# Edits to a minibinder against a bacterial DUF6922 domain-containing protein

The starting design was an 88-residue helical minibinder, set against a largely helical face of a bacterial DUF6922 domain-containing protein. All structures and binding outcomes were computed, and none was measured.

Target: MSAKLPLDLKRYFWDVDFKDLDLRTDAYFILKRIIDRGNTPALKWALSQYSADQIKELVLNSRDLSRKTANFWTKLFALDPKQVPCLVKPYSRIPFGVSPN

Starting design: NFYLAKLLGMSPEELFRNGELFSGVFKSLQKKYGNELKEVKKMNLSEEERKKKAKKIIKKFLKELGSDDEDFLEFMAELIFEAIKDNI

Backbone model:
Amino acid sequence: MSAKLPLDLKRYFWDVDFKDLDLRTDAYFILKRIIDRGNTPALKWALSQYSADQIKELVLNSRDLSRKTANFWTKLFALDPKQVPCLVKPYSRIPFGVSPN
Amino acid sequence: NFYLAKLLGMSPEELFRNGELFSGVFKSLQKKYGNELKEVKKMNLSEEERKKKAKKIIKKFLKELGSDDEDFLEFMAELIFEAIKDNI
């Protein structure tokens, strides 16, 4: 029962087969997508499945969060922004040749 | 706190971990807004009214971090308040 995502989250996972997402093996992908693009109910669900430590790990290691998202969580958790890849120059969140958001 | 965990959909263990992780948040909040939070604690208010005033202060802090989405502000202020309420 807790192994699948609620259907109202499907809109955030347009680029995969939603029914194939696995809460454990895809945890990083799921949590990253939700903190970057999800609404408040989505975040509430994510925190029911994952911990704030996993958000901290994402912020400290991901190069694929928006700068707004990375900045907010960095400040909230009082992290050193020089340790946050999405906040360090150059800004490489988006692959070469694609417009940044 | 089992009621907080159930309200937020977190296990008691996850709530405890989130509470410890939010200690950095509490330090920042107390440094900038500690006097305001202490004044709310001293007021002769119901627990509901005290919570409402404390969450307003927390929302002001969150807005300074870059959030302007009211649903997000309400959710995070509730989460942060419940995580730190015994300290304020």

In the binder's fourth helix, F75 lay against target T40, L43, K44 and L47, while F72 met target L43 and F72 and made a backbone hydrogen bond to target T40. Binder L62 and L65 in the third helix also covered target F72. The second helix supplied N18, L21 and V25, near target A52, L76 and F77. Below, residues belong to the binder unless marked as the target's.

## M10P, L21H, F72L

This mutant changed M to P at position 10, L to H at 21 and F to L at 72. The original residues touched target L47, A52/F77 and T40/L43/F72, respectively. The predicted outcome was a greatly destabilized complex, with no reliable placement. Shrinking the aromatic side chain at 72 may have contributed.

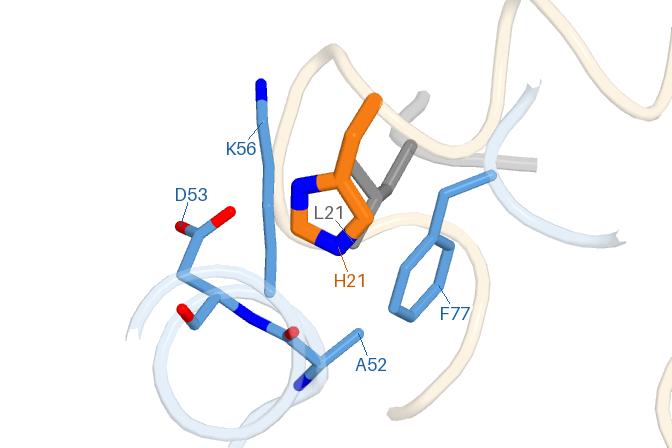
L21H beside target A52, D53, K56 and F77, with the old side chain gray, the new one orange and target residues blue. Throughout, dashed lines are the polar contacts of just the one model drawn; some don't hold up in repeat predictions, and the text doesn't count them.

## D68S, D71R, I80F

The edits were D to S at position 68, D to R at 71 and I to F at 80. D68 lacked lasting contacts, D71 grazed target T40, and I80 grazed target L76. In the prediction, this mutant looked like a far worse binder than the starting design and did not dock convincingly. Such sparse original contacts do not explain the loss.

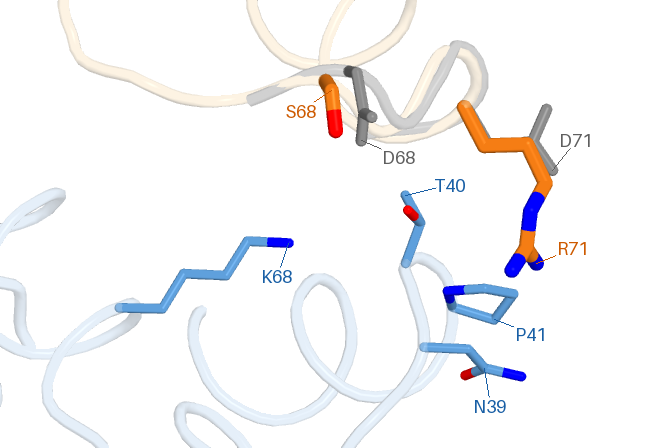
D71R and D68S, laid onto the earlier pose, near target N39, T40, P41 and K68.

## G9L, L65F

G became L at loop position 9, which skirted target L47 and S48, and L became F at 65, which rested on target F72, K75 and L76. There was reason to expect neither stronger nor weaker binding, and neither edit was kept. L9 made no lasting contact, while F65 retained all three partners, suggesting room for another large hydrophobe.

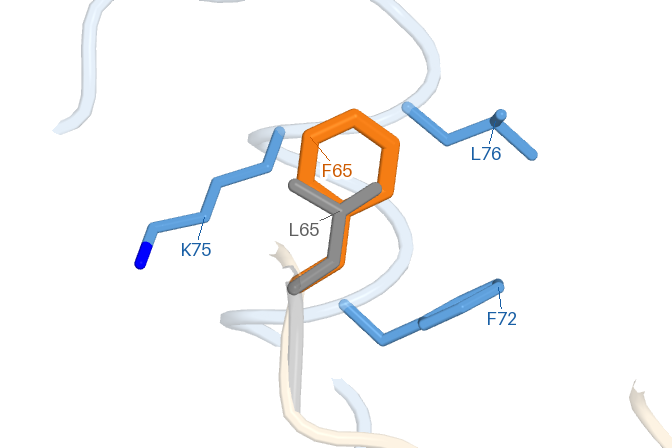
L65F beside target F72, K75 and L76.

## V25Y, L62M, G66D

This mutant changed V to Y at position 25, L to M at 62 and G to D at 66. V25 rested on target L76 and L62 on target F72, while G66 brushed target K68. Together, the edits appeared to disfavor predicted binding heavily, leaving the placement uncertain. Tyrosine may have crowded a site suited to valine.

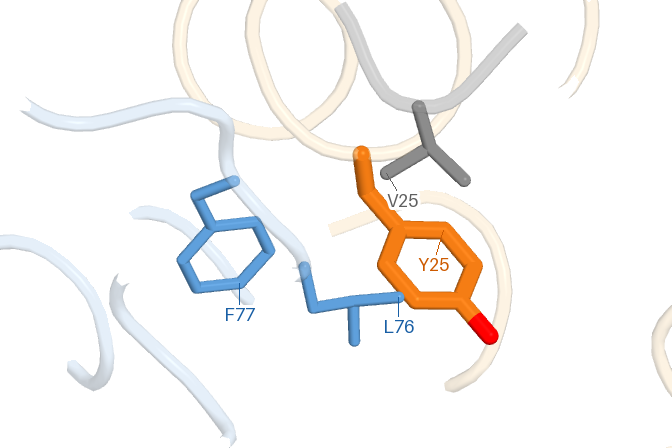
V25Y, laid onto the earlier pose, near target L76 and F77.

## V25F, F75N

V became F at position 25, against target L76, and F became N at 75, against target T40, L43, K44 and L47. The computed consequence was greatly weakened binding, without a dependable pose. Small, polar asparagine probably could not cover that largely nonpolar patch, and bulk at 25 may have compounded the loss.

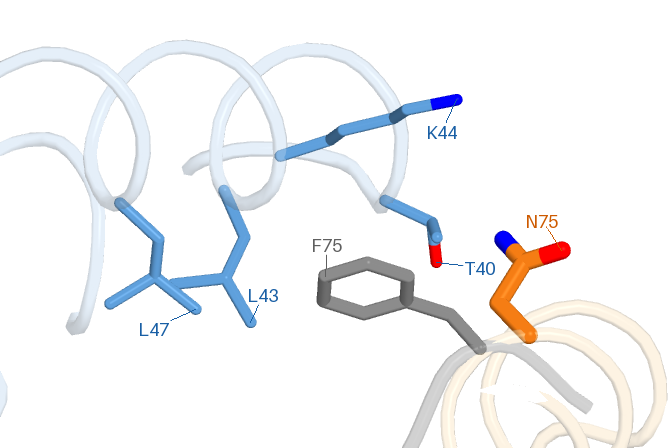
F75N, laid onto the earlier pose, near target T40, L43, K44 and L47.

## G9Q, N18R, D68E

The edits were G to Q at position 9, N to R at 18 and D to E at 68. Of these residues, only N18 engaged firmly, hydrogen-bonding to the backbone of target A52. Predicted stability was essentially unchanged, and the starting design was retained. R18 merely grazed target D53, but the binder shifted, bringing F16 onto target A52 and V25 onto target F77. That packing may have offset the lost bond.

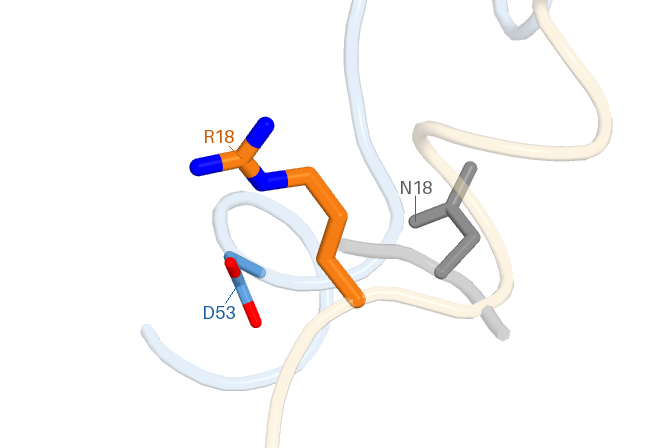
N18R near target D53, with the old binder laid onto the new pose.

## S28D, D68E, F72A

S became D at position 28, D became E at 68 and F became A at 72. S28 brushed target A78, D68 lay free, and F72 met target T40, L43 and F72. The modelled mutant looked like a much poorer binder and found no convincing pose. Alanine probably left a gap where the ring had been.

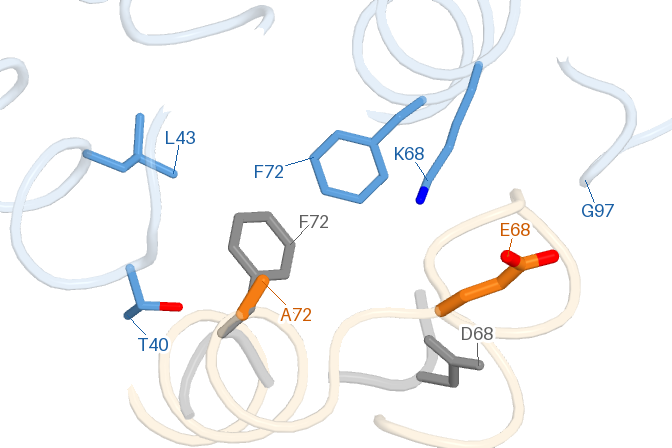
F72A and D68E with target T40, L43, K68, F72 and G97.

## G9Q, M76I

This mutant changed G to Q at position 9, beside target L47 and S48, and M to I at 76, lightly touching target L43, W73 and L76. Weaker binding was expected, and the placement was unreliable. Since Q9 had appeared in a neutral mutant, suspicion fell on isoleucine, whose branched side chain may fit less readily than flexible methionine.

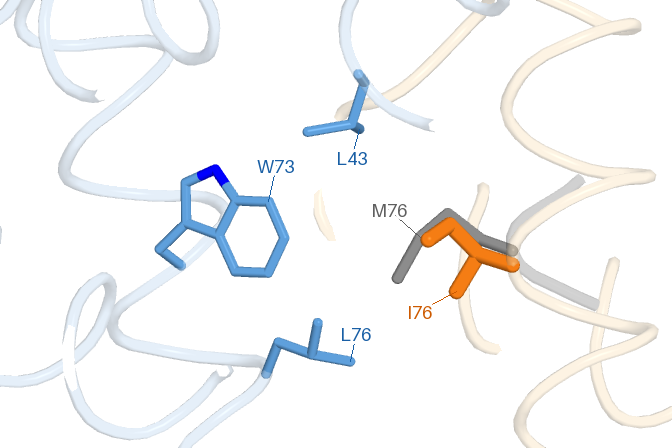
M76I beside target L43, W73 and L76.

## V25T, S28G, F72E

The edits were V to T at position 25, S to G at 28 and F to E at 72, which had touched target L76, A78 and T40/L43/F72, respectively. Jointly, they appeared highly unfavorable to predicted binding, and no trustworthy pose emerged. Burying a carboxylate against nonpolar side chains was a likely cost.

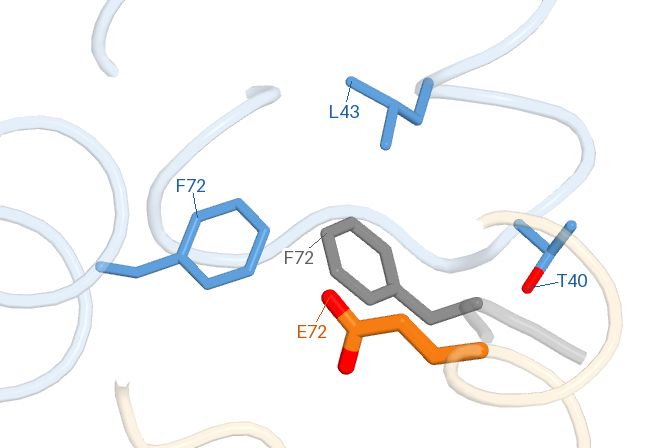
F72E beside target T40, L43 and F72.

## E14N, R17G, D68L

E became N at position 14, R became G at 17 and D became L at 68. E14 skimmed target L47 and S48, R17 skimmed target S51, and D68 lay free. The predicted consequence was weakened binding. N14 lost contact and G17 grazed target D53, although L68, L21 and F72 gained packing on target F72, K56 and W73, respectively. Glycine may have loosened the second helix enough to outweigh those gains.

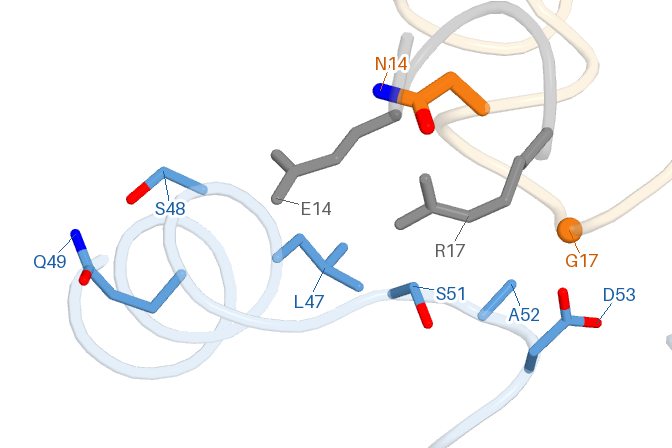
E14N and R17G near target L47, S48, Q49, S51, A52 and D53.

## M10F, N18I

This mutant changed M to F at position 10, against target L47, and N to I at 18, bonded to the backbone of target A52. The computed outcome was a destabilized complex of uncertain geometry. Isoleucine's side chain cannot hydrogen-bond, but that bond had been lost harmlessly before, so the cause remained unclear.

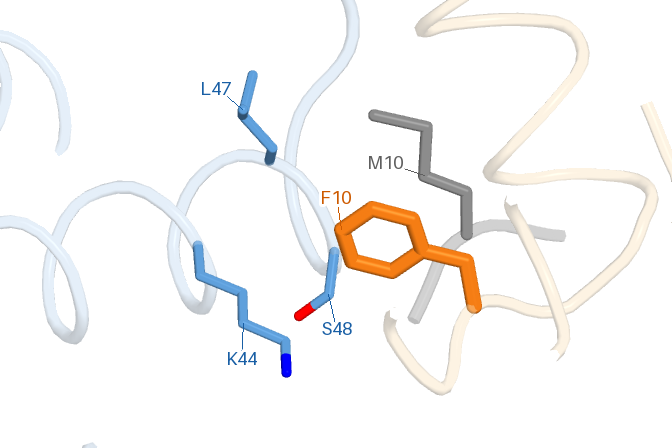
M10F beside target K44, L47 and S48.

## G9N, G66D, F72Q

The edits were G to N at position 9, G to D at 66 and F to Q at 72. The glycines brushed target L47/S48 and K68, respectively, while F72 met target T40, L43 and F72. This mutant looked far worse in predicted binding and had no credible pose. Polar glutamine probably replaced the ring poorly, and the loops may have needed glycine's flexibility.

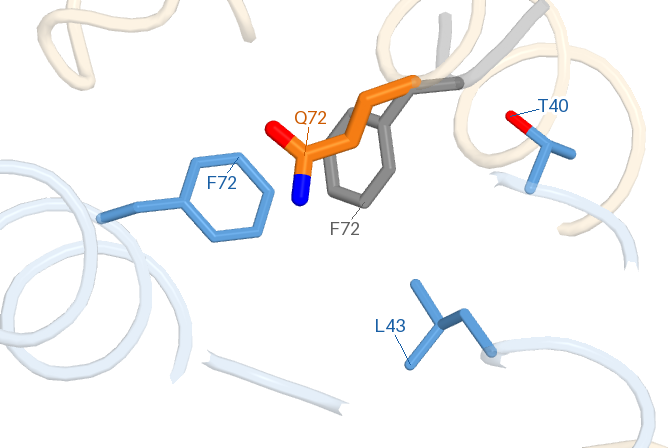
F72Q beside target T40, L43 and F72.

## L8Y, L65E, F72A

L became Y at position 8, L became E at 65 and F became A at 72. L8 grazed target K44 and S48, while L65 and F72 both covered target F72. Much weaker binding was expected, and docking was inconclusive. Removing two hydrophobic partners of one target ring offered a plausible reason.

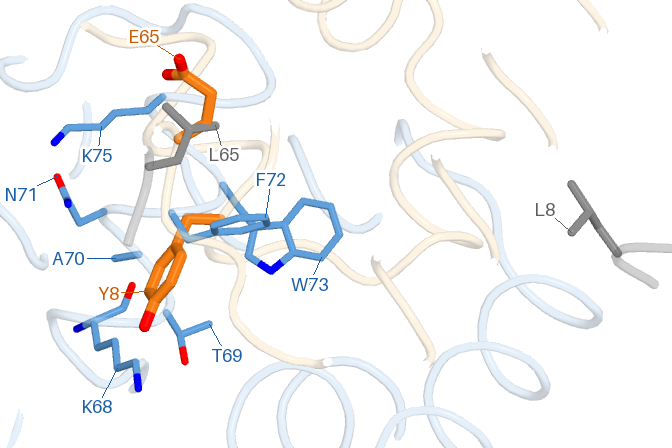
L8Y and L65E, laid onto the earlier pose, with target K68, N71, F72, W73 and K75.

## L4N, L21G

This mutant changed L to N at position 4, which had no lasting target contact, and L to G at 21, which rested on target A52 and F77. Together, the edits appeared to favor predicted binding strongly, and this became the best design so far. N4 stayed clear, G21 lightly touched target A52, D53, K56 and F77, and V25 gained packing on target F77. Removing the side chain at 21 may have let the helix settle closer, though neither edit was tested alone.

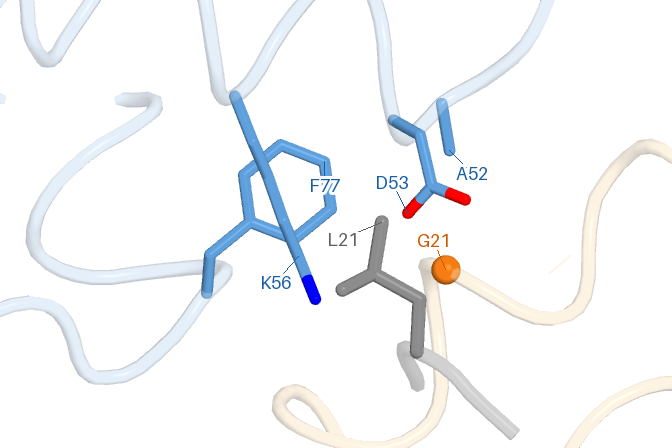
L21G beside target A52, D53, K56 and F77.

## V25K, L65V, D71N

On that background, V became K at position 25, L became V at 65 and D became N at 71. These residues had rested on target L76/F77, F72/K75/L76 and T40, respectively. The predicted consequence was severely weakened binding with no settled pose, and the edits were dropped. Lysine probably suited its nonpolar site poorly, and valine may have been too short at 65.

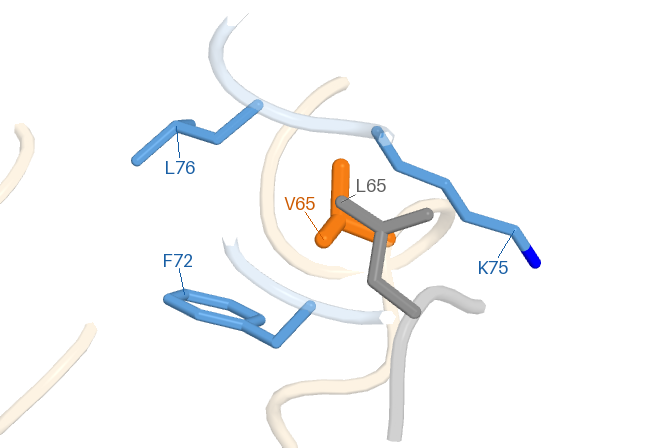
L65V beside target F72, K75 and L76.

## E14Q, E64D, D71E

The edits were E to Q at position 14, E to D at 64 and D to E at 71. Only D71 had a lasting contact, with target T40. The modelled outcome was a more stable complex than the best design so far, and all three edits were kept. Q14 hydrogen-bonded to the backbone of target L47 and Y50 and rested on target S48. E71 reached target T40 and P41, D64 stayed clear, and N18 regained its bond to target A52. Glutamine's amide can donate hydrogen bonds to backbone carbonyls, unlike glutamate, which may have helped.

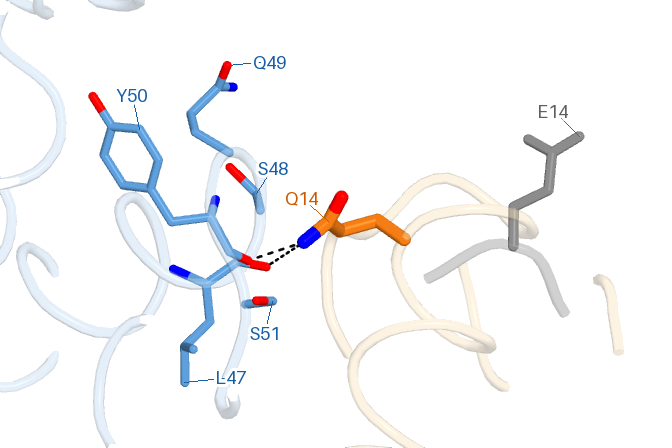
E14Q near target L47, S48, Q49, Y50 and S51, with the old binder laid onto the new pose.

## M10F, S28N, S67A

M became F at position 10, S became N at 28 and S became A at 67. M10 rested on target L47, S28 bonded to the backbone of target L76 and A78, and S67 lay free. In the prediction, this mutant looked like a better binder than the best design so far, and replaced it. F10 covered target L47 and S48, N28 kept the bond to target L76 and leaned on target A78, and A67 grazed target F72. Q14 and N18 lost their earlier bonds, but Q14 now bonded to the backbone of target S48, and R17 to that of target L47 and S48. Broader packing and these rearranged bonds may explain the gain. F10 had earlier accompanied a loss, so its partners or background probably mattered.

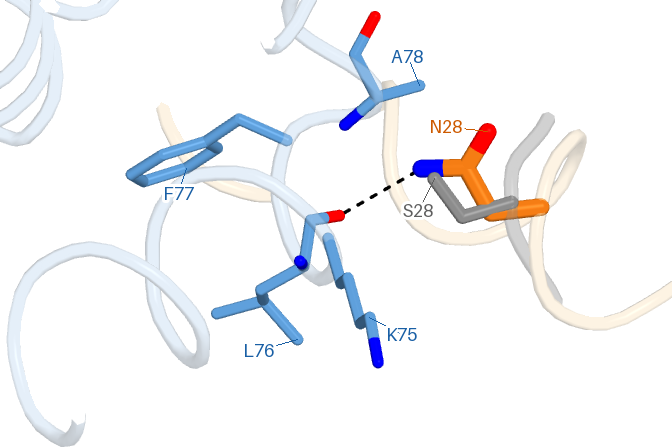
S28N beside target K75, L76, F77 and A78.

## The resulting design

The best design overall carried L4N, M10F, E14Q, L21G, S28N, E64D, S67A and D71E. Its interface was modelled with confidence, and its predicted binding far exceeded that of the start.

Final design: NFYNAKLLGFSPEQLFRNGEGFSGVFKNLQKKYGNELKEVKKMNLSEEERKKKAKKIIKKFLKDLGADDEEFLEFMAELIFEAIKDNI

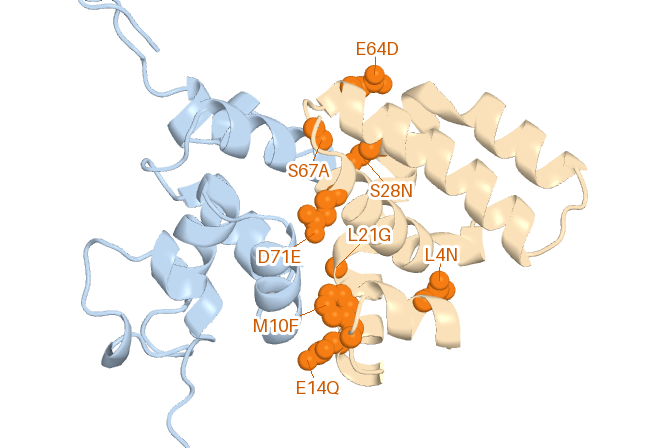
The final complex, with the target pale blue, the binder pale orange and changed side chains as orange spheres.

## What the target wants from a binder

The predictions favored a hydrophobic center. Aromatic F72 and F75 covered the target's T40–L47 stretch, L62 and L65 covered target F72, and M76 met target W73. F22, never edited, lay against target L47, A52, W73, L76 and F77. Position 65 accepted leucine or phenylalanine, while the best designs paired compact V25 with glycine at 21.

At the rim, the predictions favored hydrogen-bond donors facing target backbone: Q14, R17 and N18 along L47–Y50, and N28 at L76. F10 and E71 added peripheral packing.

Smaller or polar residues at 72 and 75, short or charged ones at 65, and bulky or polar ones at 25 all accompanied large predicted losses and seem best avoided. Because every mutant combined edits, these preferences remain inferences.